# Mutations in an antibody Fv directed at a Clostridium DUF4351 domain-containing protein

The surface that this antibody Fv covers on its target, a DUF4351 domain-containing protein from Clostridium, consists mainly of two helices and the loop between them. It presents a patch of isoleucines bordered by acidic side chains. All structures and binding outcomes described here are computational predictions, and none has been measured.

Target sequence: MFIRPRYKREGNKEGKSELLITQLIKRFNGLSDYYIENIENLPEESIDLIVTNIFDLEKIEDIKKYL

Starting design: VH: EVQLQESGPGLVKPGGSLSLSCAASGFTVSRAYMSWVRQTPERGLEWVAYITGSGLTLYAPSTVKGRFTVSRDNAKNTLYLQMNSLTSEDTAVYYCAARRFGSRSRFDYWGQGTLVTVSS VL: DIQMTQSPASLSASVGDRVTITCRASENIDKGLAWYQQKPGKSPKLLVYNANKLAEGVPSRFSGSGSGTDFSLTISSLQPEDFATYYCQHEPVGNTTFGSGTKLEIK

Co-folded model of the target and the binder:
């Protein structure tokens, strides 16, 4: 783990993105590197929005509107 | 410097069990997607199991489901593969691999591989 | 499961040649495809991830392309160290599959 100047807020985002990625892997029985990379680059607000709407996702491609 | 070191080679009879280990240095195993991949000349590369940073485990569906268990010991920074009910089809070189995705700390490291032989 | 059909199975070429290896997925995988190089007695080495992004330390003569179901790896000018077996991989965390490999041999 790197130490970064904004690590507290980014650490919070990194925790949220890791949890979201894990949930998506479990829900869709896998998740490609493409989606993992895009999710890790999202701002925290977008991650929160995906989490809020996760049960409305019918297929992994539905996440693209948040990316 | 990142290193992955699998346990030494194993010989086991059909029906037997074997536990593989993979000691990691230079990174924390809970911060990577850790996996086992095996290889034979006949079947090429086959994914066996993943364990994610959060501890979610996933297994190749047809051959290894129910017989193999991946785990890790964060205090020892070590990945394990428990293999039960082995058959000759499980003979392969087994690689430990670590992959981290994303733009901040992308890496892909593999151990040297360890030969598992299942033979009478 | 997604099947990865890799071709050709083997290829002979000379130093300096441009070669292209292809991989086809049985269904759409977007850009979730990686390419690996493996030399005898060694573990695989990641060359390309996300279909077209070069891994750290990989020479610029390697390039990947494609999206959806059809993908290729190109080596623009073969070097002696490039003679190896190349594998494509559908790379989810999860149920991943590898192609059967392309053995690139010196002519």
């Amino acid at each position: 783990m790197f130490i970064r100047p904004r690590y507290k807020r980014e650490g919070n985002k990194e925790g949220k993105s890791e949890l979201l990625i894990t949930q998506l892997i479990k829900r869709f029985n896998g998740l490609s590197d493409y989606y993992i990379e895009n999710i890790e680059n999202l701002p925290e607000e977008s991650i929160d929005l995906i989490v809020t709407n996760i049960f409305d996702l019918e297929k992994i491609e539905d996440i693209k509107k948040y990316l | 410097e990142v290193q992955l070191q699998e346990s030494g080679p194993g010989l086991v009879k059909p029906g037997g069990s074997l536990s593989l280990s993979c000691a990691a240095s230079g990174f924390t195993v809970s911060r990577a997607y850790m996996s086992w991949v095996r290889q034979t000349p006949e079947r090429g590369l086959e994914w066996v199991a993943y364990i994610t940073g959060s501890g979610l485990t996933l297994y190749a569906p047809s051959t290894v489901k129910g017989r193999f268990t991946v785990s890790r010991d964060n205090a020892k920074n070590t990945l394990y593969l428990q293999m039960n009910s082995l058959t000759s089809e499980d003979t392969a070189v087994y690689y430990c691999a670590a992959r981290r995705f994303g733009s901040r700390s992308r890496f892909d490291y593999w151990g040297q591989g360890t030969l598992v032989t299942v033979s009478s | 499961d997604i099947q990865m059909t890799q071709s050709p199975a083997s290829l002979s070429a000379s130093v300096g040649d441009r070669v292209t290896i292809t991989c086809r997925a049985s269904e759409n995988i977007d850009k979730g495809l990686a390419w690996y190089q493996q030399k005898p007695g060694k573990s695989p080495k990641l060359l390309v991830y996300n279909a077209n992004k070069l891994a750290e330390g990989v020479p610029s003569r390697f390039s990947g392309s494609g999206s959806g179901t059809d993908f290729s790896l190109t080596i623009s000018s073969l070097q002696p160290e490039d003679f190896a077996t190349y594998y494509c991989q559908h790379e989810p965390v999860g149920n991943t599959t590898f192609g059967s490999g392309t053995k690139l041999e010196i002519k």

The prefixes H: and L: mark the binder's heavy and light chains, and residues without a prefix belong to the target. Numbering is sequential along each chain.

In the starting design, H:Leu56, H:Phe101 and L:Val93 between them cover Ile25 and Ile36. H:Arg106 forms salt bridges with Asp33 and Glu37, L:Lys53 with Glu37, and L:Asp30 with Lys64. Each variant is made from, and compared with, the best design so far.

## L:V93P

L:Val93, in CDR-L3, rests against Ile25 and Ile36 and shares a backbone hydrogen bond with Leu31. Proline here is predicted to impair binding and is not kept. The variant cannot be placed reliably on the target, but proline lacks an amide hydrogen and restricts the backbone, which may disturb the pairing with Leu31.

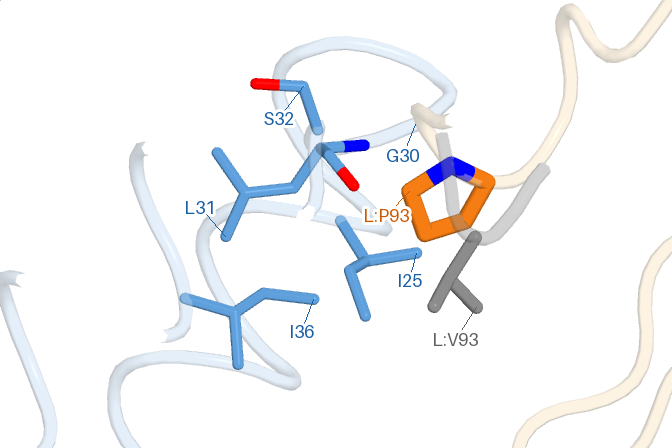
L:V93P laid onto the earlier design's pose, with the old side chain in gray, the new one in orange and target residues, including Ile25, Leu31 and Ile36, in blue. The close-ups each come from a single predicted structure, whose polar contacts are dashed; the text goes by what most predictions agree on, which may be fewer bonds.

## H:S103D, H:R106N and L:V93L

In CDR-H3, H:Ser103 grazes Asn41 and H:Arg106 pairs with Asp33 and Glu37, while L:Val93 contacts Ile25, Leu31 and Ile36. The triple variant is predicted to bind worse and is dropped. Its pose is uncertain. Removing a positive charge and adding a negative one probably suits this acidic surface poorly, although the leucine may also contribute.

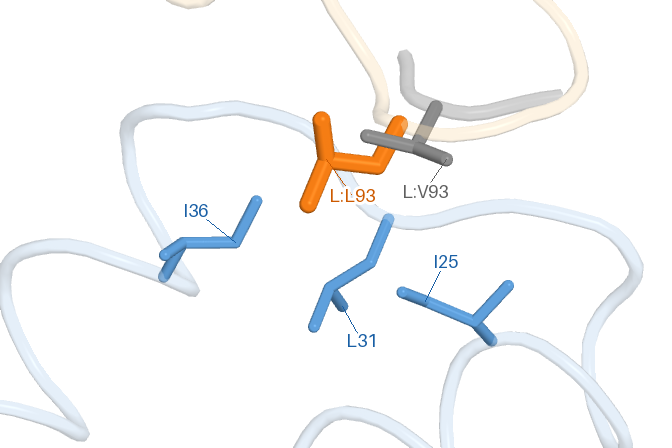
L:V93L with Ile25, Leu31 and Ile36.

## H:Y33M

H:Tyr33 of CDR-H1 lightly contacts Ile21, Ile25 and Ile36. Methionine is predicted to weaken binding, so tyrosine stays. No dependable pose emerges, but a flexible chain may fill this space less well than a rigid ring.

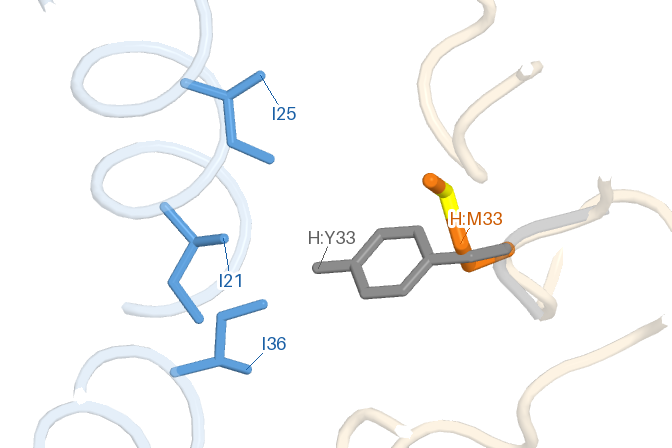
H:Y33M laid onto the earlier design's pose, beside Ile21, Ile25 and Ile36.

## H:Y33I, H:G53L and L:Y49R

All three original residues make marginal contacts: H:Tyr33 with the isoleucines, H:Gly53 of CDR-H2 with Glu18, and the framework residue L:Tyr49 with Asp33 and Glu37. Together the mutations are predicted to impair binding, and the starting design stands. Without a reliable pose, the cause cannot be traced.

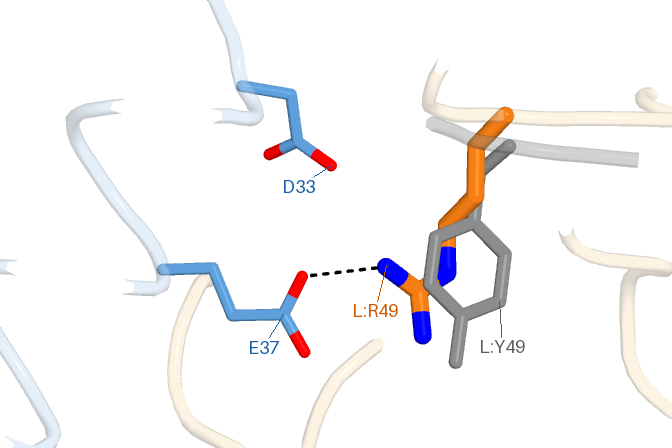
L:Y49R with Asp33 and Glu37.

## H:T52S, H:G102R and L:E91R

H:Thr52 in CDR-H2 brushes Ile25, and the backbone of H:Gly102 in CDR-H3 hydrogen-bonds to Glu40. L:Glu91 in CDR-L3 lies against Asp33, bringing two negative charges together. This variant is predicted to bind better and becomes the best design so far.

The pose shifts. H:Arg102 contacts Glu14 and hydrogen-bonds to Ser17 and Glu40, L:Arg91 lies along Gly30 and Leu31, and H:Ser52 just reaches Thr22. H:Tyr33 and H:Tyr50 settle against Ile21 and Ile25, respectively. H:Phe101 moves from Asp33 and Ile36 to Glu18, and H:Ser54 loses its hydrogen bond to Thr22. Better charge complementarity is a likely reason, though no single mutation can be credited.

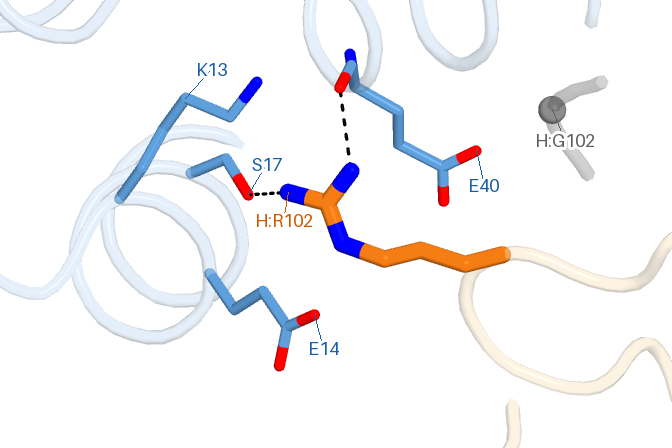
H:G102R with Glu14, Ser17 and Glu40, the old binder laid onto the new pose.

## L:R91F

Phenylalanine replaces L:Arg91, which contacts Gly30 and Leu31. The change is predicted to weaken binding, and arginine is retained. The ring meets Leu31 and Ser32, H:Phe101 returns to Asp33 and Ile36, and H:Arg102 loses Ser17, while H:Arg106 gains a salt bridge to Glu37. A positive charge near the acidic surface appears more useful here than a hydrophobic ring.

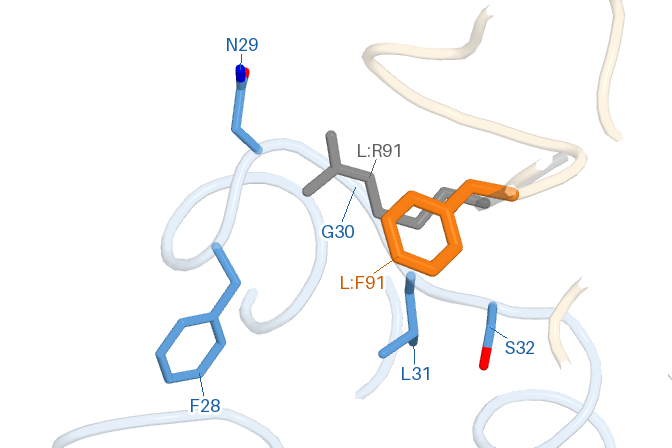
L:R91F with the target loop from Phe28 to Ser32.

## H:F107R and L:P92F

H:Phe107 in CDR-H3 has no persistent target contact, and L:Pro92 in CDR-L3 sits against Ser32 and Asp33. The pair of mutations is predicted to improve binding and is carried forward.

L:Phe92 spans Gly30, Leu31 and Ser32, whereas H:Arg107 also lacks a lasting contact. H:Arg99 gains contact with Asp33 and a salt bridge to Glu40, and L:Asp30 meets Tyr34 and is no longer close to the like-charged Glu61. H:Arg102 loses its bond to Ser17. Broader coverage of the loop may explain the gain, but an indirect effect of H:Arg107 is also possible.

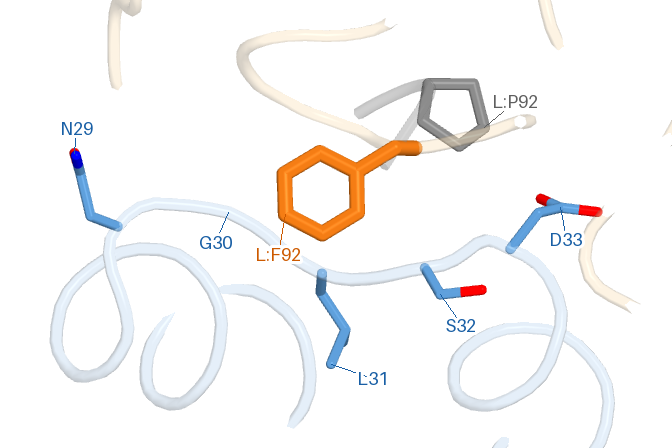
L:P92F with Gly30, Leu31, Ser32 and Asp33.

## H:Y33W and H:R106K

At this stage H:Tyr33 only skims Ile21, and H:Arg106 has no stable partner on the target. The double variant is predicted to bind better, and both mutations are kept. H:Trp33 packs against Ile21 and Ile36, while H:Lys106 lightly touches Glu37. The larger ring plausibly buries more of the hydrophobic patch, although its effect is not isolated. The gain comes despite the loss of salt bridges from H:Arg31 to Glu14 and Glu18.

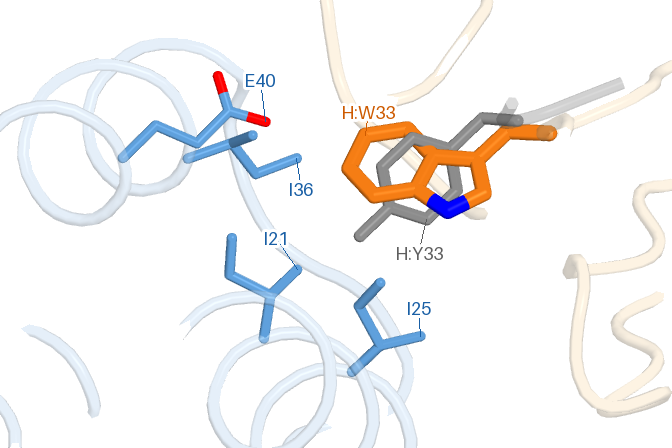
H:Y33W with Ile21, Ile25, Ile36 and Glu40.

## H:S52L

H:Ser52 now makes no consistent contact with the target. Leucine in its place is predicted to strengthen binding and joins the best design so far. It lies against Ile25, with no contact changes elsewhere, so added hydrophobic burial is the likely cause.

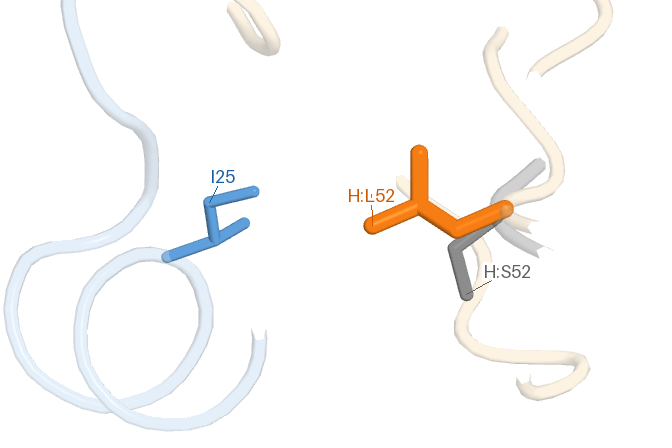
H:S52L with Ile25.

## H:L58I, L:I29R and L:R91L

H:Leu58 in CDR-H2 contacts Ile25, and L:Ile29 in CDR-L1 grazes Ser32. L:Arg91 by now lies against Asp33, forming both a salt bridge and a backbone hydrogen bond. The variant is predicted to bind far worse and is discarded.

L:Leu91 keeps the backbone bond but cannot form the salt bridge. H:Ile58 scarcely reaches Ile25, L:Arg29 finds no steady partner, and L:Asn50 exchanges its Glu37 contact for a hydrogen bond to Asp33. The lost ion pair and looser packing may both contribute.

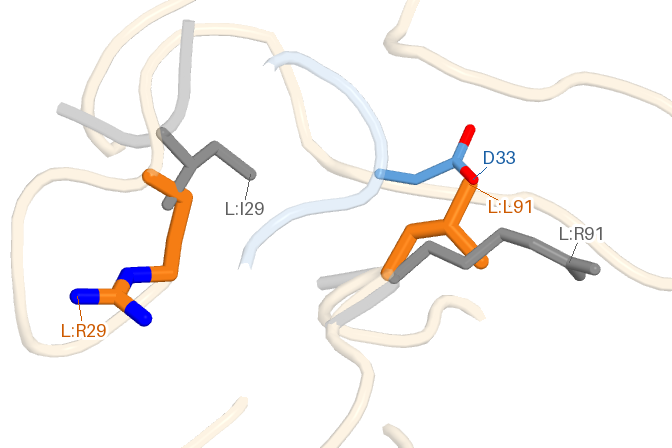
L:R91L and L:I29R with Asp33.

## H:L52K and H:L58K

H:Leu52 and H:Leu58 both press against Ile25. Lysines at the two positions are predicted to impair binding, so the leucines remain. H:Lys52 still touches Ile25 and hydrogen-bonds to Thr22, while H:Lys58 leaves Ile25 for a hydrogen bond to Asn29. These polar contacts probably fail to compensate for poorer nonpolar coverage of the isoleucine.

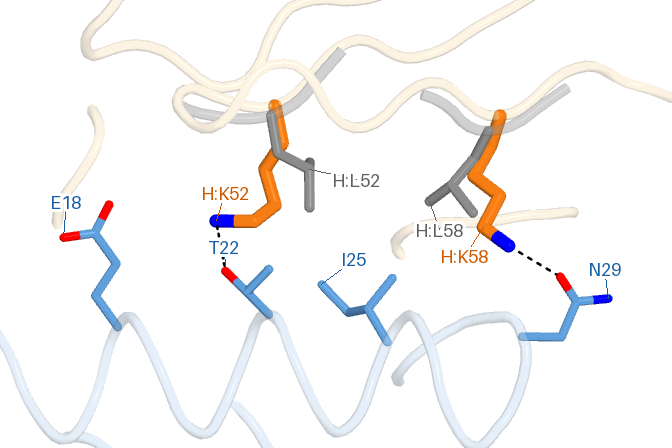
H:L52K and H:L58K with Glu18, Thr22, Ile25 and Asn29.

## L:D30A and L:F92Y

L:Asp30 in CDR-L1 touches Tyr34 and pairs with Lys64, and L:Phe92 covers Gly30 to Ser32. Mutating both is predicted to weaken binding, and neither change is kept. L:Ala30 and L:Tyr92 preserve the packing contacts, but the salt bridge disappears. That loss is the most evident explanation, although the added hydroxyl could carry its own cost.

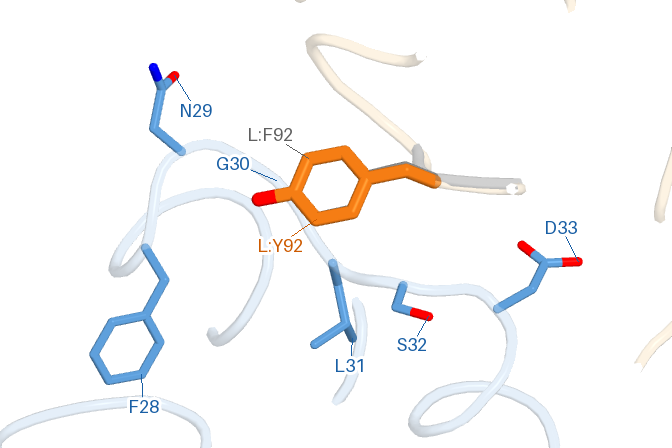
L:F92Y with the target segment from Phe28 to Asp33.

## L:G32R, L:R91F and L:F92W

L:Gly32 in CDR-L1 lies at the edge of contact with Ser32 and Tyr34, L:Arg91 pairs with Asp33, and L:Phe92 covers the loop. This combination is predicted to impair binding severely and is set aside.

L:Arg32 contacts Ser32, and L:Trp92 adds a hydrogen bond to the Asn29 backbone. L:Phe91 still touches Asp33 but loses both polar links to it, and L:Asp30 parts from Tyr34 and Lys64. Three bulky residues may unseat the light chain, a cost that new bonds from H:Ser54 and H:Lys106 apparently do not offset.

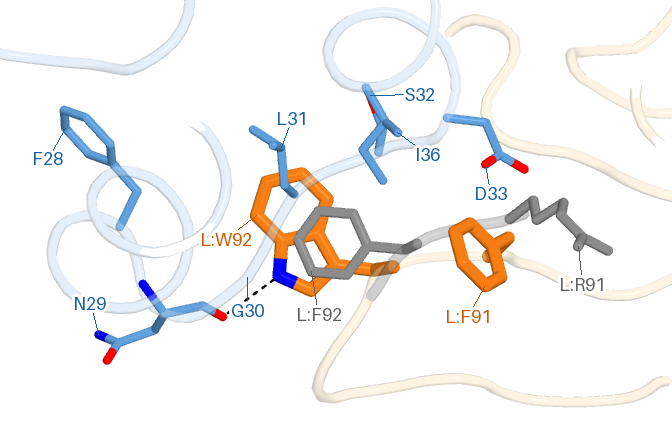
L:F92W and L:R91F with Phe28 to Asp33 and Ile36.

## L:Y49W

The framework residue L:Tyr49 makes glancing contact with Glu37. Tryptophan is predicted to leave binding about the same and is not adopted. It packs against Glu37, but L:Asn50 loses its contact with that residue and L:Lys53 its salt bridge, so gains and losses may cancel.

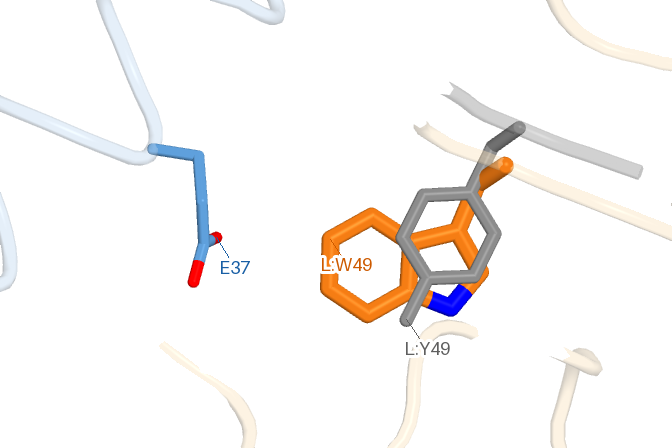
L:Y49W with Glu37.

## H:F101W

H:Phe101 in CDR-H3 lies against Glu18, Ile21 and Glu40. Predicted binding is essentially unchanged with tryptophan, and phenylalanine stays. The new ring holds no steady contact, so the contacts do not explain the result; this position may simply contribute little.

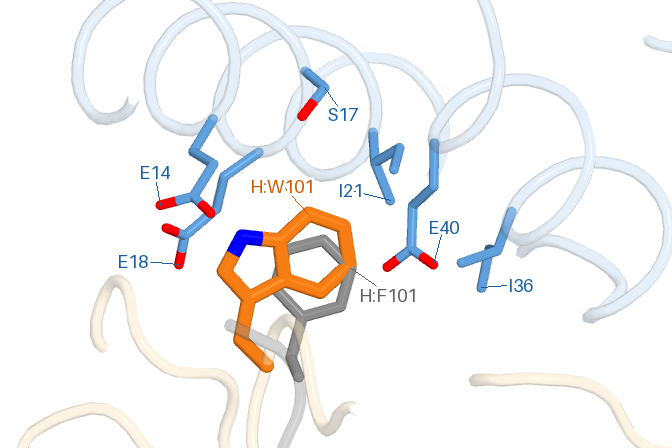
H:F101W with target residues including Glu18, Ile21 and Glu40.

## L:G94H

L:Gly94 in CDR-L3 just reaches Gly30. The histidine variant is predicted to bind worse and is not carried forward. L:His94 hydrogen-bonds to the side chain and backbone of Asn29, and H:Arg100 gains salt bridges to Glu18 and Glu40, but L:Val93 loses Ile36. A side chain here may distort CDR-L3 enough to outweigh the added polar contacts.

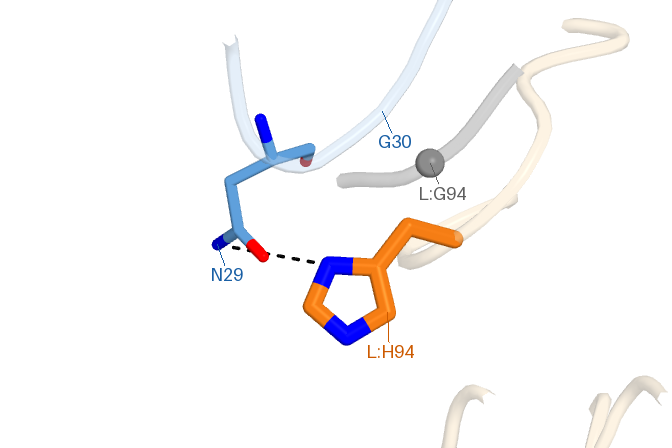
L:G94H with Asn29 and Gly30.

## H:W33Y and L:F92D

H:Trp33 covers Ile21 and Ile36, and L:Phe92 covers Gly30 to Ser32. Replacing them with tyrosine and aspartate is predicted to weaken binding greatly, so both are retained.

The new residues touch the same partners. H:Tyr33 adds a hydrogen bond to Glu40, L:Asp92 bonds to the backbone of Leu31 and Ser32, and H:Arg31 and H:Arg99 gain salt bridges. These contacts do not account for the outcome. Less buried nonpolar surface and a new negative charge near Asp33 are plausible causes.

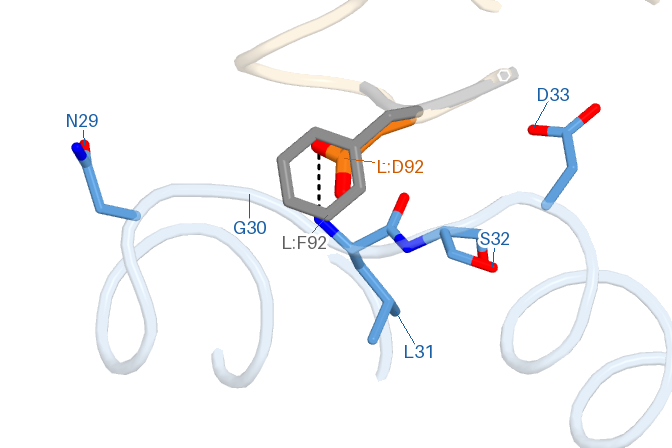
L:F92D with the target segment from Asn29 to Asp33.

## L:R91F and L:F92D

L:Arg91 pairs with Asp33, next to L:Phe92 on the target loop. With both mutated, the Fv is predicted to bind worse, and the variant is dropped. L:Phe91 keeps the backbone bond to Asp33 without the salt bridge. L:Asp92 bonds to the Leu31 backbone but gives up Gly30, and L:Val93 loses Ile36. A more negative, less closely packed CDR-L3 probably outweighs a new salt bridge from H:Arg100 to Glu40.

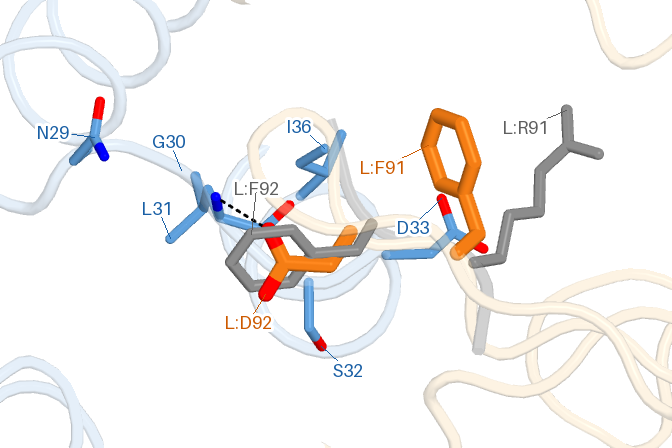
L:F92D and L:R91F with Asn29 to Asp33 and Ile36.

## The design carrying H:Y33W, H:T52L, H:G102R, H:R106K, H:F107R, L:E91R and L:P92F

The best design overall is the one obtained with H:S52L. It is predicted to bind far better than the starting design, and its interface is modelled with confidence.

Final design: VH: EVQLQESGPGLVKPGGSLSLSCAASGFTVSRAWMSWVRQTPERGLEWVAYILGSGLTLYAPSTVKGRFTVSRDNAKNTLYLQMNSLTSEDTAVYYCAARRFRSRSKRDYWGQGTLVTVSS VL: DIQMTQSPASLSASVGDRVTITCRASENIDKGLAWYQQKPGKSPKLLVYNANKLAEGVPSRFSGSGSGTDFSLTISSLQPEDFATYYCQHRFVGNTTFGSGTKLEIK

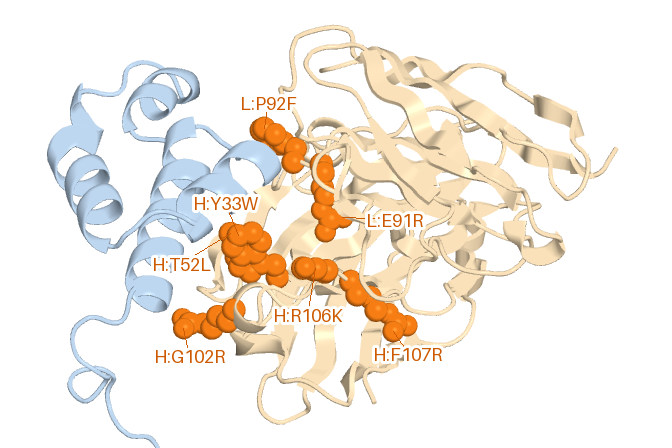
The whole final complex, with the target in pale blue, the binder in pale orange and side chains that differ from the start as orange spheres.

The predictions favor a binder that covers Ile21, Ile25 and Ile36 with nonpolar side chains, here the large ring of H:Trp33 and the aliphatic H:Leu52, H:Leu58 and L:Val93. Along the target loop they favor a CDR-L3 with L:Phe92 over Gly30 to Ser32, a small L:Gly94, and backbone hydrogen bonds from L:Arg91 to Asp33 and from L:Val93 to Leu31. Several of these preferences rest on combined mutations.

Around this core, the favored charges complement their local partners. L:Arg91 and H:Arg99 pair with Asp33, H:Arg102 with Glu18, L:Lys53 with Glu37, and L:Asp30 with Lys64. Tryptophan is tolerated in place of H:Phe101 or L:Tyr49 but brings no predicted gain.

The predictions disfavor lysines over Ile25, acidic residues near Asp33, hydrophobic replacements for L:Arg91, loss of the aromatic ring at the site of H:Trp33, and proline in place of L:Val93. Extra hydrogen bonds and salt bridges are not predicted to improve binding when they come at the expense of the hydrophobic core.